# Mutating a minibinder against a Nocardia vinacea LLM class flavin-dependent oxidoreductase

Target sequence: MTVDGFPGSRCPGPLWLQAPVQRPHPPIWIGGNGPAALRRVVQHGDGWMPIIARADMAAAMRTKAIENPDQFGDGVSALRRRLAAAGRDPDAVDVQVVCPHLDFADAGTVRTALDCLDDLEKRGAAWAVVHVDGSSPEAAVNFVRMFGQVVIAER

Starting binder: MDWQVLKNTEDEVQIAFHLDPEDTVEDLIEMMLRVLREEVGLELSEVRKMEIIQKGKRNLIHVFFRKHN

Computed backbone of the complex, before any changes:
């Protein structure tokens, strides 16, 4: 879909009809791994939130399994192909993943989690959700500090 | 550093922070607490759950807070 009316162009009437730069609704994030979820992402989604879990957990959640970064990457590639086939920019949909558990008292688990995030990012993850230790205000602040020092500053 | 309150409902708050290269982790913590208190009226002691969402390696961080225990 091509719409005349880029910034600096003359347009009759209100420029809200310039579809490339306007969204009349909030961004739409869609979760789930199955065909119906992916159809919704392709048709209307701005973001996709796949569930990355072992097959037994995926079955308990009644969703298609995505168990590892390779399968995640296959899913992202398939989504991008479907977006292109539907005439959408393959990069129009951001992909969000949940960060593996970060225990800053255990450097081994931190390195493992960061390696996983790097792998998922290389395969198309644009956002990572990090659950903060909220057991107290002091724990939450300390978690944000450690996260910022280890993850944000070093990536 | 820039920030924007994206959501502020009875149950949850979402704030976006856009960090400049010179911003430190302490700058983020200070601004987060200030915006919560001054723009939202919420102290961390009133937060049940907190999540950070980071967009790749960009300097855009969303922080989600759920109210009520």
């Amino acid at each position: 879909m091509t719409v005349d009316g880029f910034p600096g162009s003359r347009c009759p009437g209100p420029l809200w009809l310039q579809a490339p730069v306007q969204r009349p609704h909030p961004p739409i994030w869609i979760g789930g791994n199955g065909p119906a979820a992916l159809r919704r992402v392709v048709q209307h989604g701005d973001g996709w939130m796949p569930i990355i879990a072992r097959a037994d957990m995926a079955a308990a959640m009644r969703t298609k399994a995505i168990e590892n970064p390779d399968q995640f990457g296959d899913g992202v590639s398939a989504l991008r192909r479907r977006l292109a086939a539907a005439g959408r920019d393959p990069d129009a949909v951001d992909v969000q993943v949940v960060c593996p558990h970060l225990d800053f008292a255990d450097a081994g688990t931190v390195r493992t989690a960061l390696d996983c995030l790097d792998d998922l990012e290389k395969r198309g993850a644009a956002w990572a959700v990090v659950h903060v230790d909220g057991s107290s205000p002091e724990a939450a602040v300390n978690f944000v500090r450690m996260f910022g020092q280890v993850v944000i500053a070093e990536r | 550093m820039d920030w924007q309150v994206l959501k502020n409902t009875e149950d949850e708050v979402q704030i976006a922070f856009h960090l400049d290269p010179e911003d430190t982790v302490e700058d983020l913590i200070e601004m987060m607490l200030r915006v919560l208190r001054e723009e939202v009226g919420l102290e961390l002691s009133e937060v049940r759950k907190m999540e950070i969402i980071q967009k790749g390696k960009r300097n855009l961080i969303h922080v989600f807070f759920r109210k009520h225990n």

Every structure and binding outcome here is a computational prediction, and none comes from an assay.

## Variant 1: glutamine in place of Glu26, histidine in place of Leu44, valine in place of Ile52, glutamine in place of Ile53

Do these mutations give the binder better affinity than its parent, the starting design?

Prediction: No, much poorer affinity. No reliable pose emerges. In the parent, helix residue Glu26 forms a salt bridge with target Arg145, and loop residue Leu44 rests on target Pro137. On the third strand, Ile52 contacts target Val132 and Phe147, and Ile53 contacts target Trp127 and Val129. Removing a charge and several hydrophobic side chains plausibly costs too much, but no single mutation can be blamed.

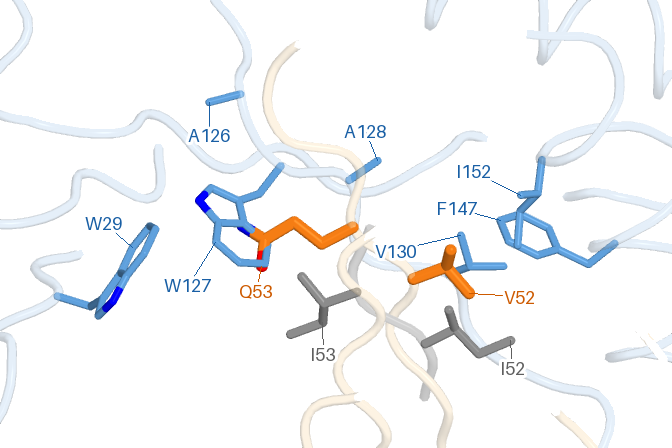
Valine in place of Ile52 and glutamine in place of Ile53, laid onto the parent's pose near target Trp127, Val130 and Phe147, with old side chains gray, new ones orange and target residues blue. Dashes in these pictures mark polar contacts in a single prediction; the text goes by what most predictions agree on, which may be fewer bonds.

## Variant 2: tyrosine in place of Glu26, glutamine in place of Lys49, arginine in place of Gly56

Say we engineer these into the binder. Gain, loss, or no real change in binding?

Prediction: A large loss. Again the pose is uncertain. Tyrosine cannot keep the salt bridge to target Arg145, and arginine may strain the loop where Gly56 makes a backbone hydrogen bond to target Ala126. Strand residue Lys49 only grazes target His131 in the parent.

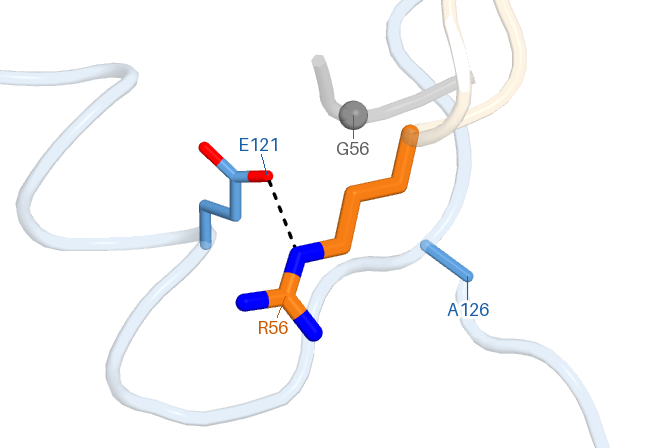
Arginine in place of Gly56, with target Glu121 and Ala126.

## Variant 3: asparagine in place of Gln54

Does this mutation make the design a weaker binder?

Prediction: Yes, far weaker. The parent's Gln54, on the third strand, makes a backbone hydrogen bond to target Ala128. The variant has no dependable pose to inspect, but asparagine is shorter and generally less suited to strands, so it may unsettle this pairing.

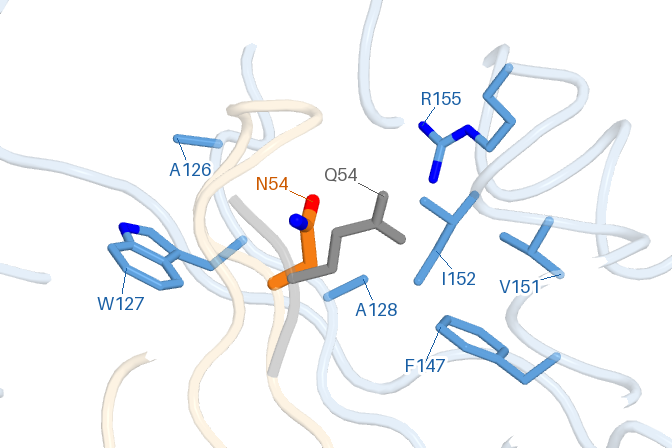
Asparagine in place of Gln54, laid onto the parent's pose near target Ala128, Phe147 and Ile152.

## Variant 4: isoleucine in place of Gln54

Does isoleucine here help or hurt?

Prediction: It helps. In a shifted pose, Ile54 keeps the backbone bond and adds packing against target Ala128 and Phe147. A hydrophobic, strand-favoring side chain seems to suit this nonpolar patch better than either amide. This variant becomes the parent.

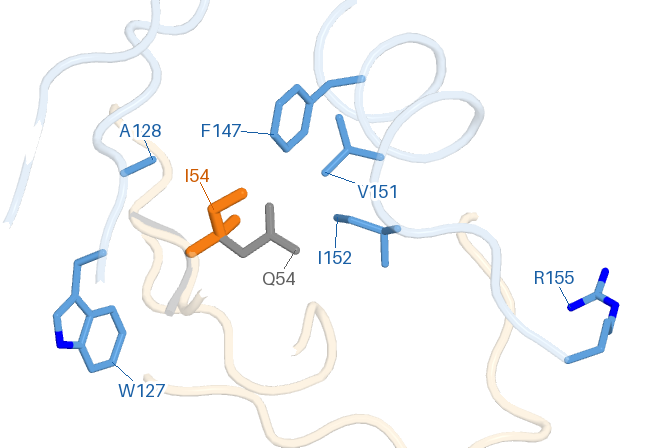
Isoleucine in place of Gln54, with target Ala128, Phe147 and Ile152.

## Variant 5: arginine in place of Pro21, leucine in place of Val25, tyrosine in place of Ile53, glutamate in place of Lys57

How does this set rate: helps, hurts, or neutral?

Prediction: It hurts badly. The binder finds no convincing pose. In the parent, Val25 sits against target Arg145 and Gly148, and Ile53 against target Trp127 and Val129, so larger side chains might crowd either site. Loop residues Pro21 and Lys57 only brush the target.

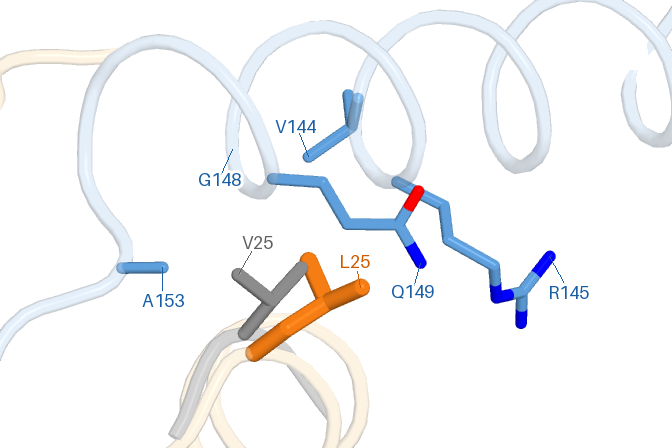
Leucine in place of Val25, laid onto the parent's pose near target Arg145, Gly148 and Gln149.

## Variant 6: isoleucine in place of Val25

Does this mutation give better affinity than the parent has?

Prediction: No, about equal affinity. The pose shifts, and this helix position keeps target Arg145 and Gly148 while also reaching Ile152. The extra methylene appears to fit without adding much, and the parent stays.

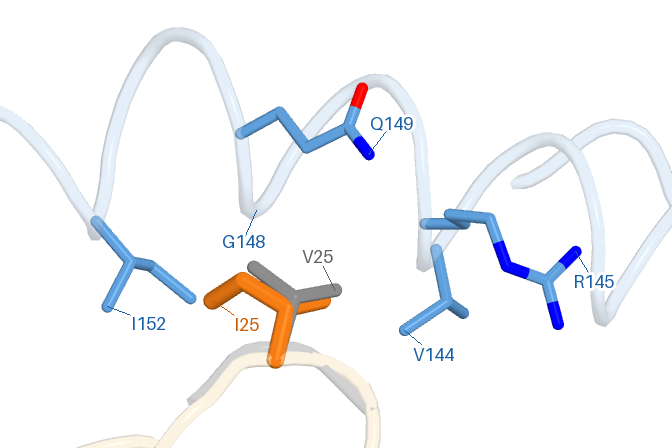
Isoleucine in place of Val25, with the parent laid onto the new pose near target Arg145, Gly148 and Ile152.

## Variant 7: glutamate in place of Arg48

Say we reverse this charge. Gain, loss, or no real change in binding?

Prediction: A gain. Neither side chain at this third-strand position holds a steady target contact. Binder Val25 picks up target Gln149, but the contacts do not really explain the improvement. Glu48 is carried forward.

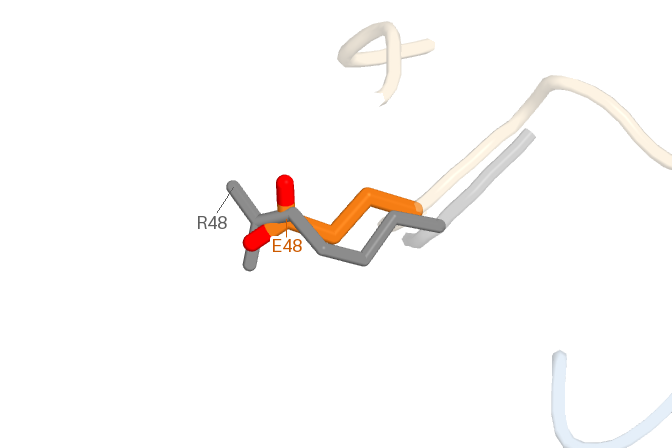
Glutamate in place of Arg48, with no target residue close enough to draw.

## Variant 8: lysine in place of His18

Does lysine here weaken binding?

Prediction: No, binding is essentially unchanged. This second-strand position has no lasting contact with the target before or after. The pose shifts and binder Asp23 gains a backbone hydrogen bond to target Arg155, to no evident benefit. The parent stays.

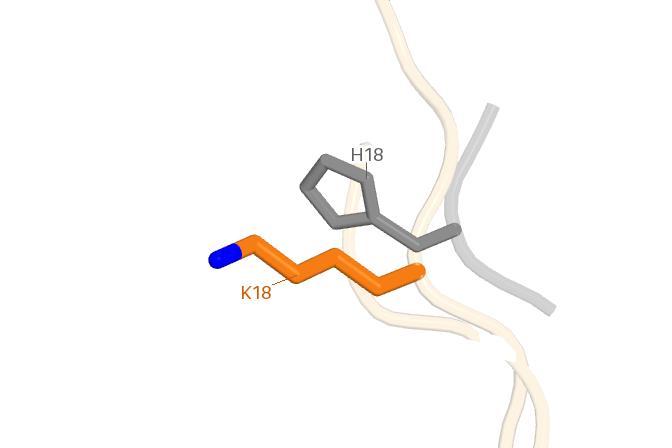
Lysine in place of His18, with no target residue near enough to show.

## Variant 9: lysine in place of Met50

Does this mutation help or hurt?

Prediction: It hurts greatly. The strand's backbone bond to target Val132 survives, but the side chain trades Val132 for target Ala140, and binder Ile52 loses target Phe147. A charge probably sits poorly in these hydrophobic surroundings.

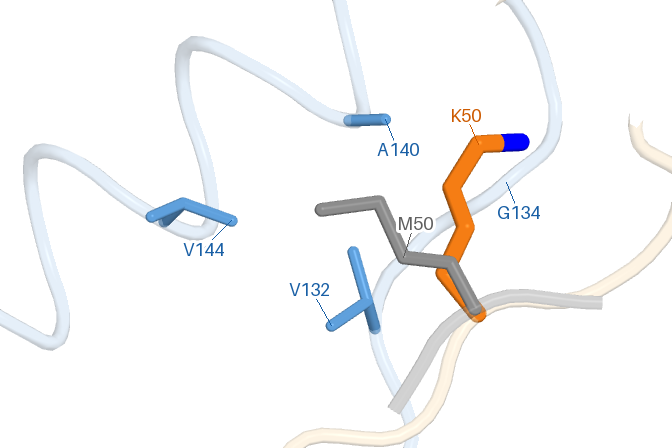
Lysine in place of Met50, with target Val132, Ala140 and Val144.

## Variant 10: valine in place of Gln14, aspartate in place of Ser45, leucine in place of Lys49

Rate this combination: helps, hurts, or neutral?

Prediction: Neutral. Leu49 settles against target Val132 and Ala140, and binder Ile52 gains target Phe143. However, binder Met50 loses its packing on target Val132, and Glu51 its hydrogen bond to target His131, so the changes may cancel. Strand position 14 stays out of steady contact, and loop position 45 still just skims target Pro137. The parent stays.

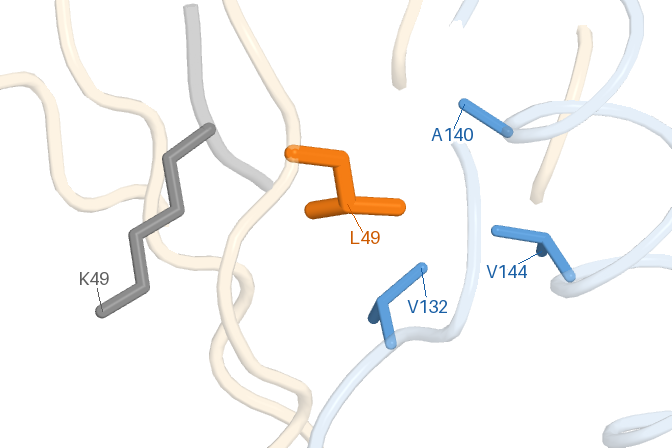
Leucine in place of Lys49, with the parent laid onto the new pose near target Val132, Ala140 and Val144.

## Variant 11: glutamate in place of Asp2, lysine in place of His18, leucine in place of Lys49, phenylalanine in place of His62

Do these mutations give better affinity than the parent has?

Prediction: Yes, better affinity. The pose shifts, bringing Glu2 and Lys18, on the first two strands, against target Trp16. Leu49 again covers target Val132 and Ala140. On the fourth strand, Phe62 contacts target Val144, whereas histidine lay on target Trp127. Broader nonpolar contact may explain the gain, but no mutation can claim it alone, and Lys18 by itself was neutral. All four are carried forward.

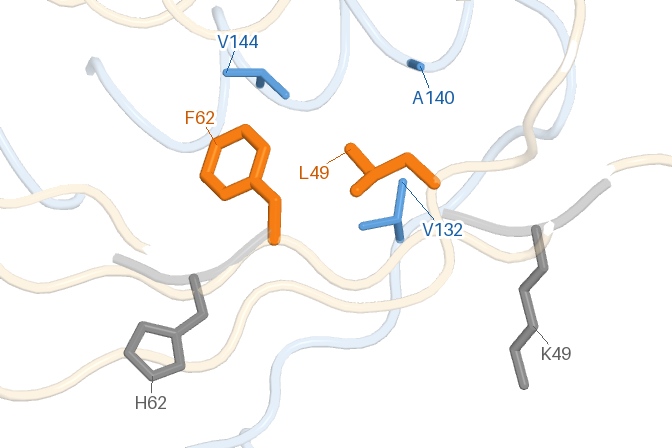
Leucine in place of Lys49 and phenylalanine in place of His62, with the parent laid onto the new pose near target Val132, Ala140 and Val144.

## Variant 12: valine in place of Leu44

Say we shorten this loop side chain. Gain, loss, or no real change in binding?

Prediction: A loss. Leucine rests on target Pro137, which valine hardly reaches. The pose shifts and binder Ile52 loses its packing on target Val132. New salt bridges from binder Arg58 to target Asp118 and Glu121 do not compensate, suggesting that leucine's reach matters.

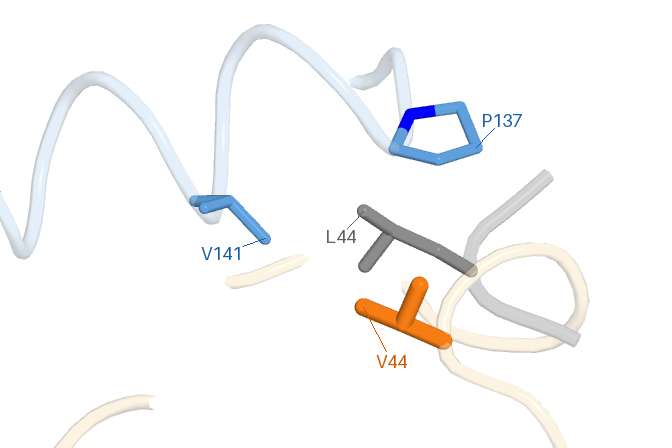
Valine in place of Leu44, with target Pro137 and Val141.

## Variant 13: leucine in place of Ile29

Does this mutation make the design a weaker binder?

Prediction: No, binding is about the same. Although the pose shifts, both isomers pack from the helix against target Val141, Val144 and Arg145. The site seems to accept either hydrophobic shape, and the parent stays.

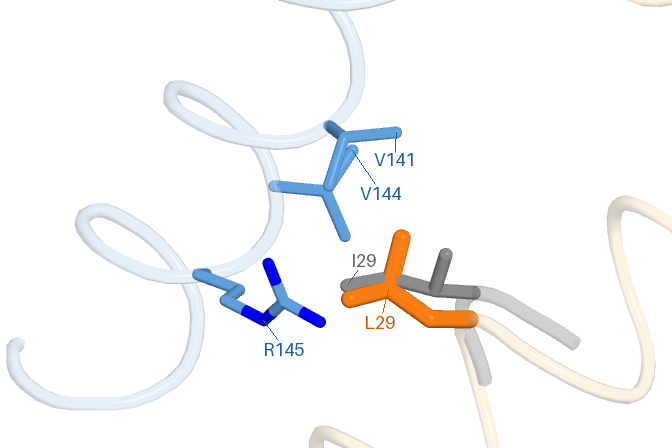
Leucine in place of Ile29, with target Val141, Val144 and Arg145.

## Variant 14: isoleucine in place of Val25, lysine in place of Ile53, aspartate in place of Gly56

Do these mutations help or hurt?

Prediction: They help. Ile25 keeps target Arg145 and Gly148 but loses Gln149. Lys53 preserves the packing on target Trp127 and Val129, presumably through its long hydrocarbon stem, and Asp56 comes into light contact with target Ala126. Nearby, binder Lys55 gains a salt bridge to target Asp94, and Ile54 trades packing on target Ala128 for Ile152. These neighbors may supply the benefit, but the credit belongs to the set, which is carried forward.

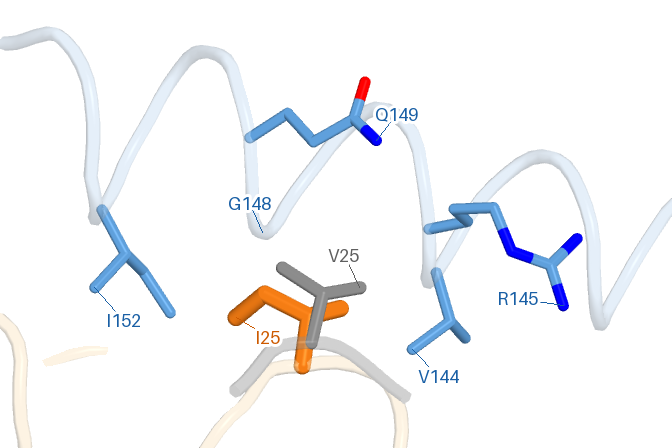
Isoleucine in place of Val25, with target Arg145, Gly148 and Gln149.

## Variant 15: lysine in place of Glu48, tyrosine in place of Lys53, valine in place of Ile54, tyrosine in place of Leu60

How does this set rate: helps, hurts, or neutral?

Prediction: It hurts severely. In a shifted pose, Val54 loses target Ile152, and fourth-strand position 60 leaves target Phe147 and Ile152 for Trp16 and Leu17. Tyr53 keeps target Trp127 and Val129, but binder Lys55 loses its salt bridge. Lys48, barely in contact, restores a positive charge whose earlier reversal helped. Poorer hydrophobic coverage is a plausible cause, though the effects cannot be separated.

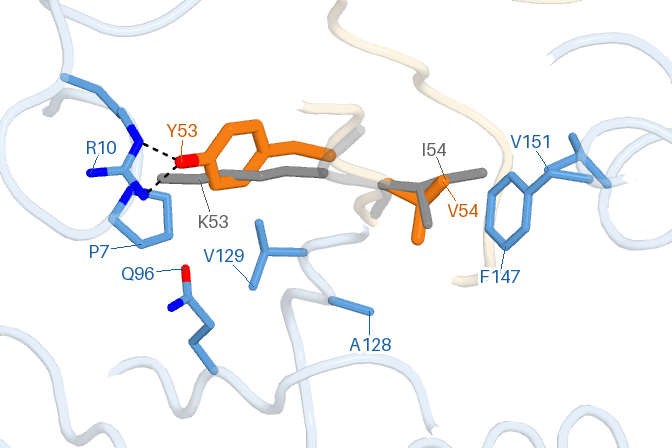
Tyrosine in place of Lys53 and valine in place of Ile54, with target Ala128, Val129 and Phe147.

## Variant 16: methionine in place of Phe17

Does this mutation give better affinity than the parent has?

Prediction: No, about equal affinity. On the binder's second strand, Phe17 only grazes target Trp16, and methionine makes no steady contact, so there is probably little to lose. The parent stays.

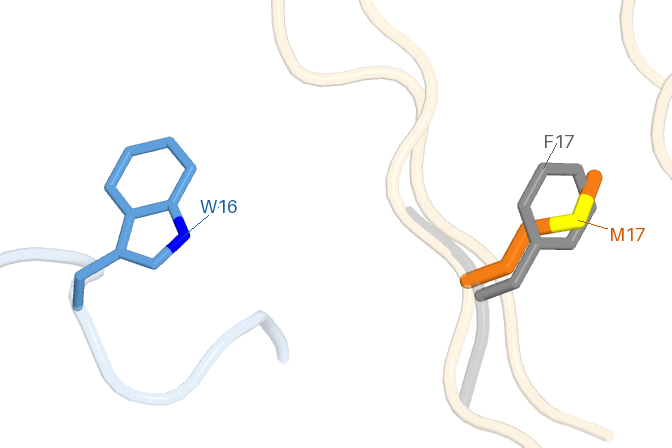
Methionine in place of Phe17, with target Trp16.

## The resulting design

Variant 14 is the best overall, combining the mutations of variants 4, 7, 11 and 14. It is predicted to bind far better than the starting design, and its interface is modelled with confidence.

Final binder: MEWQVLKNTEDEVQIAFKLDPEDTIEDLIEMMLRVLREEVGLELSEVELMEIKIKDKRNLIFVFFRKHN

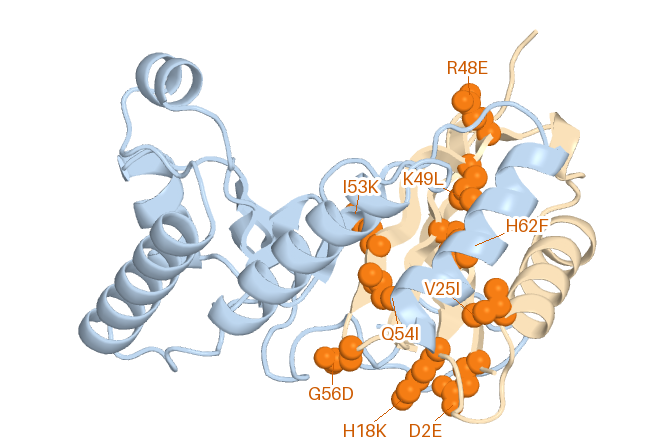
The whole final complex, with the target pale blue, the binder pale orange and side chains that differ from the start as orange spheres.

## What this target wants from a binder

The predictions favor a strand that pairs through its backbone, with binder positions 50, 52 and 54 bonded to target Val132, Val130 and Ala128. Around it they favor hydrophobic side chains: binder Leu49, Ile52, Ile54, Leu60 and Phe62 together cover target Val132, Phe143, Val144, Phe147 and Ile152. Isoleucine at 54 and the reach of leucine at 44, toward target Pro137, have direct support from single mutations.

The binder's helix accepts valine or isoleucine at 25 and isoleucine or leucine at 29. The favored design keeps salt bridges from binder Glu26 to target Arg145 and from Lys55 to target Asp94, with Lys53 lying along target Trp127. Glutamate is preferred to arginine at 48, for unclear reasons.

The predictions argue against lysine at binder position 50, asparagine at 54 and valine at 44. Replacing Glu26 or putting tyrosine at 53 also deserves caution, although those mutations appear only in combinations.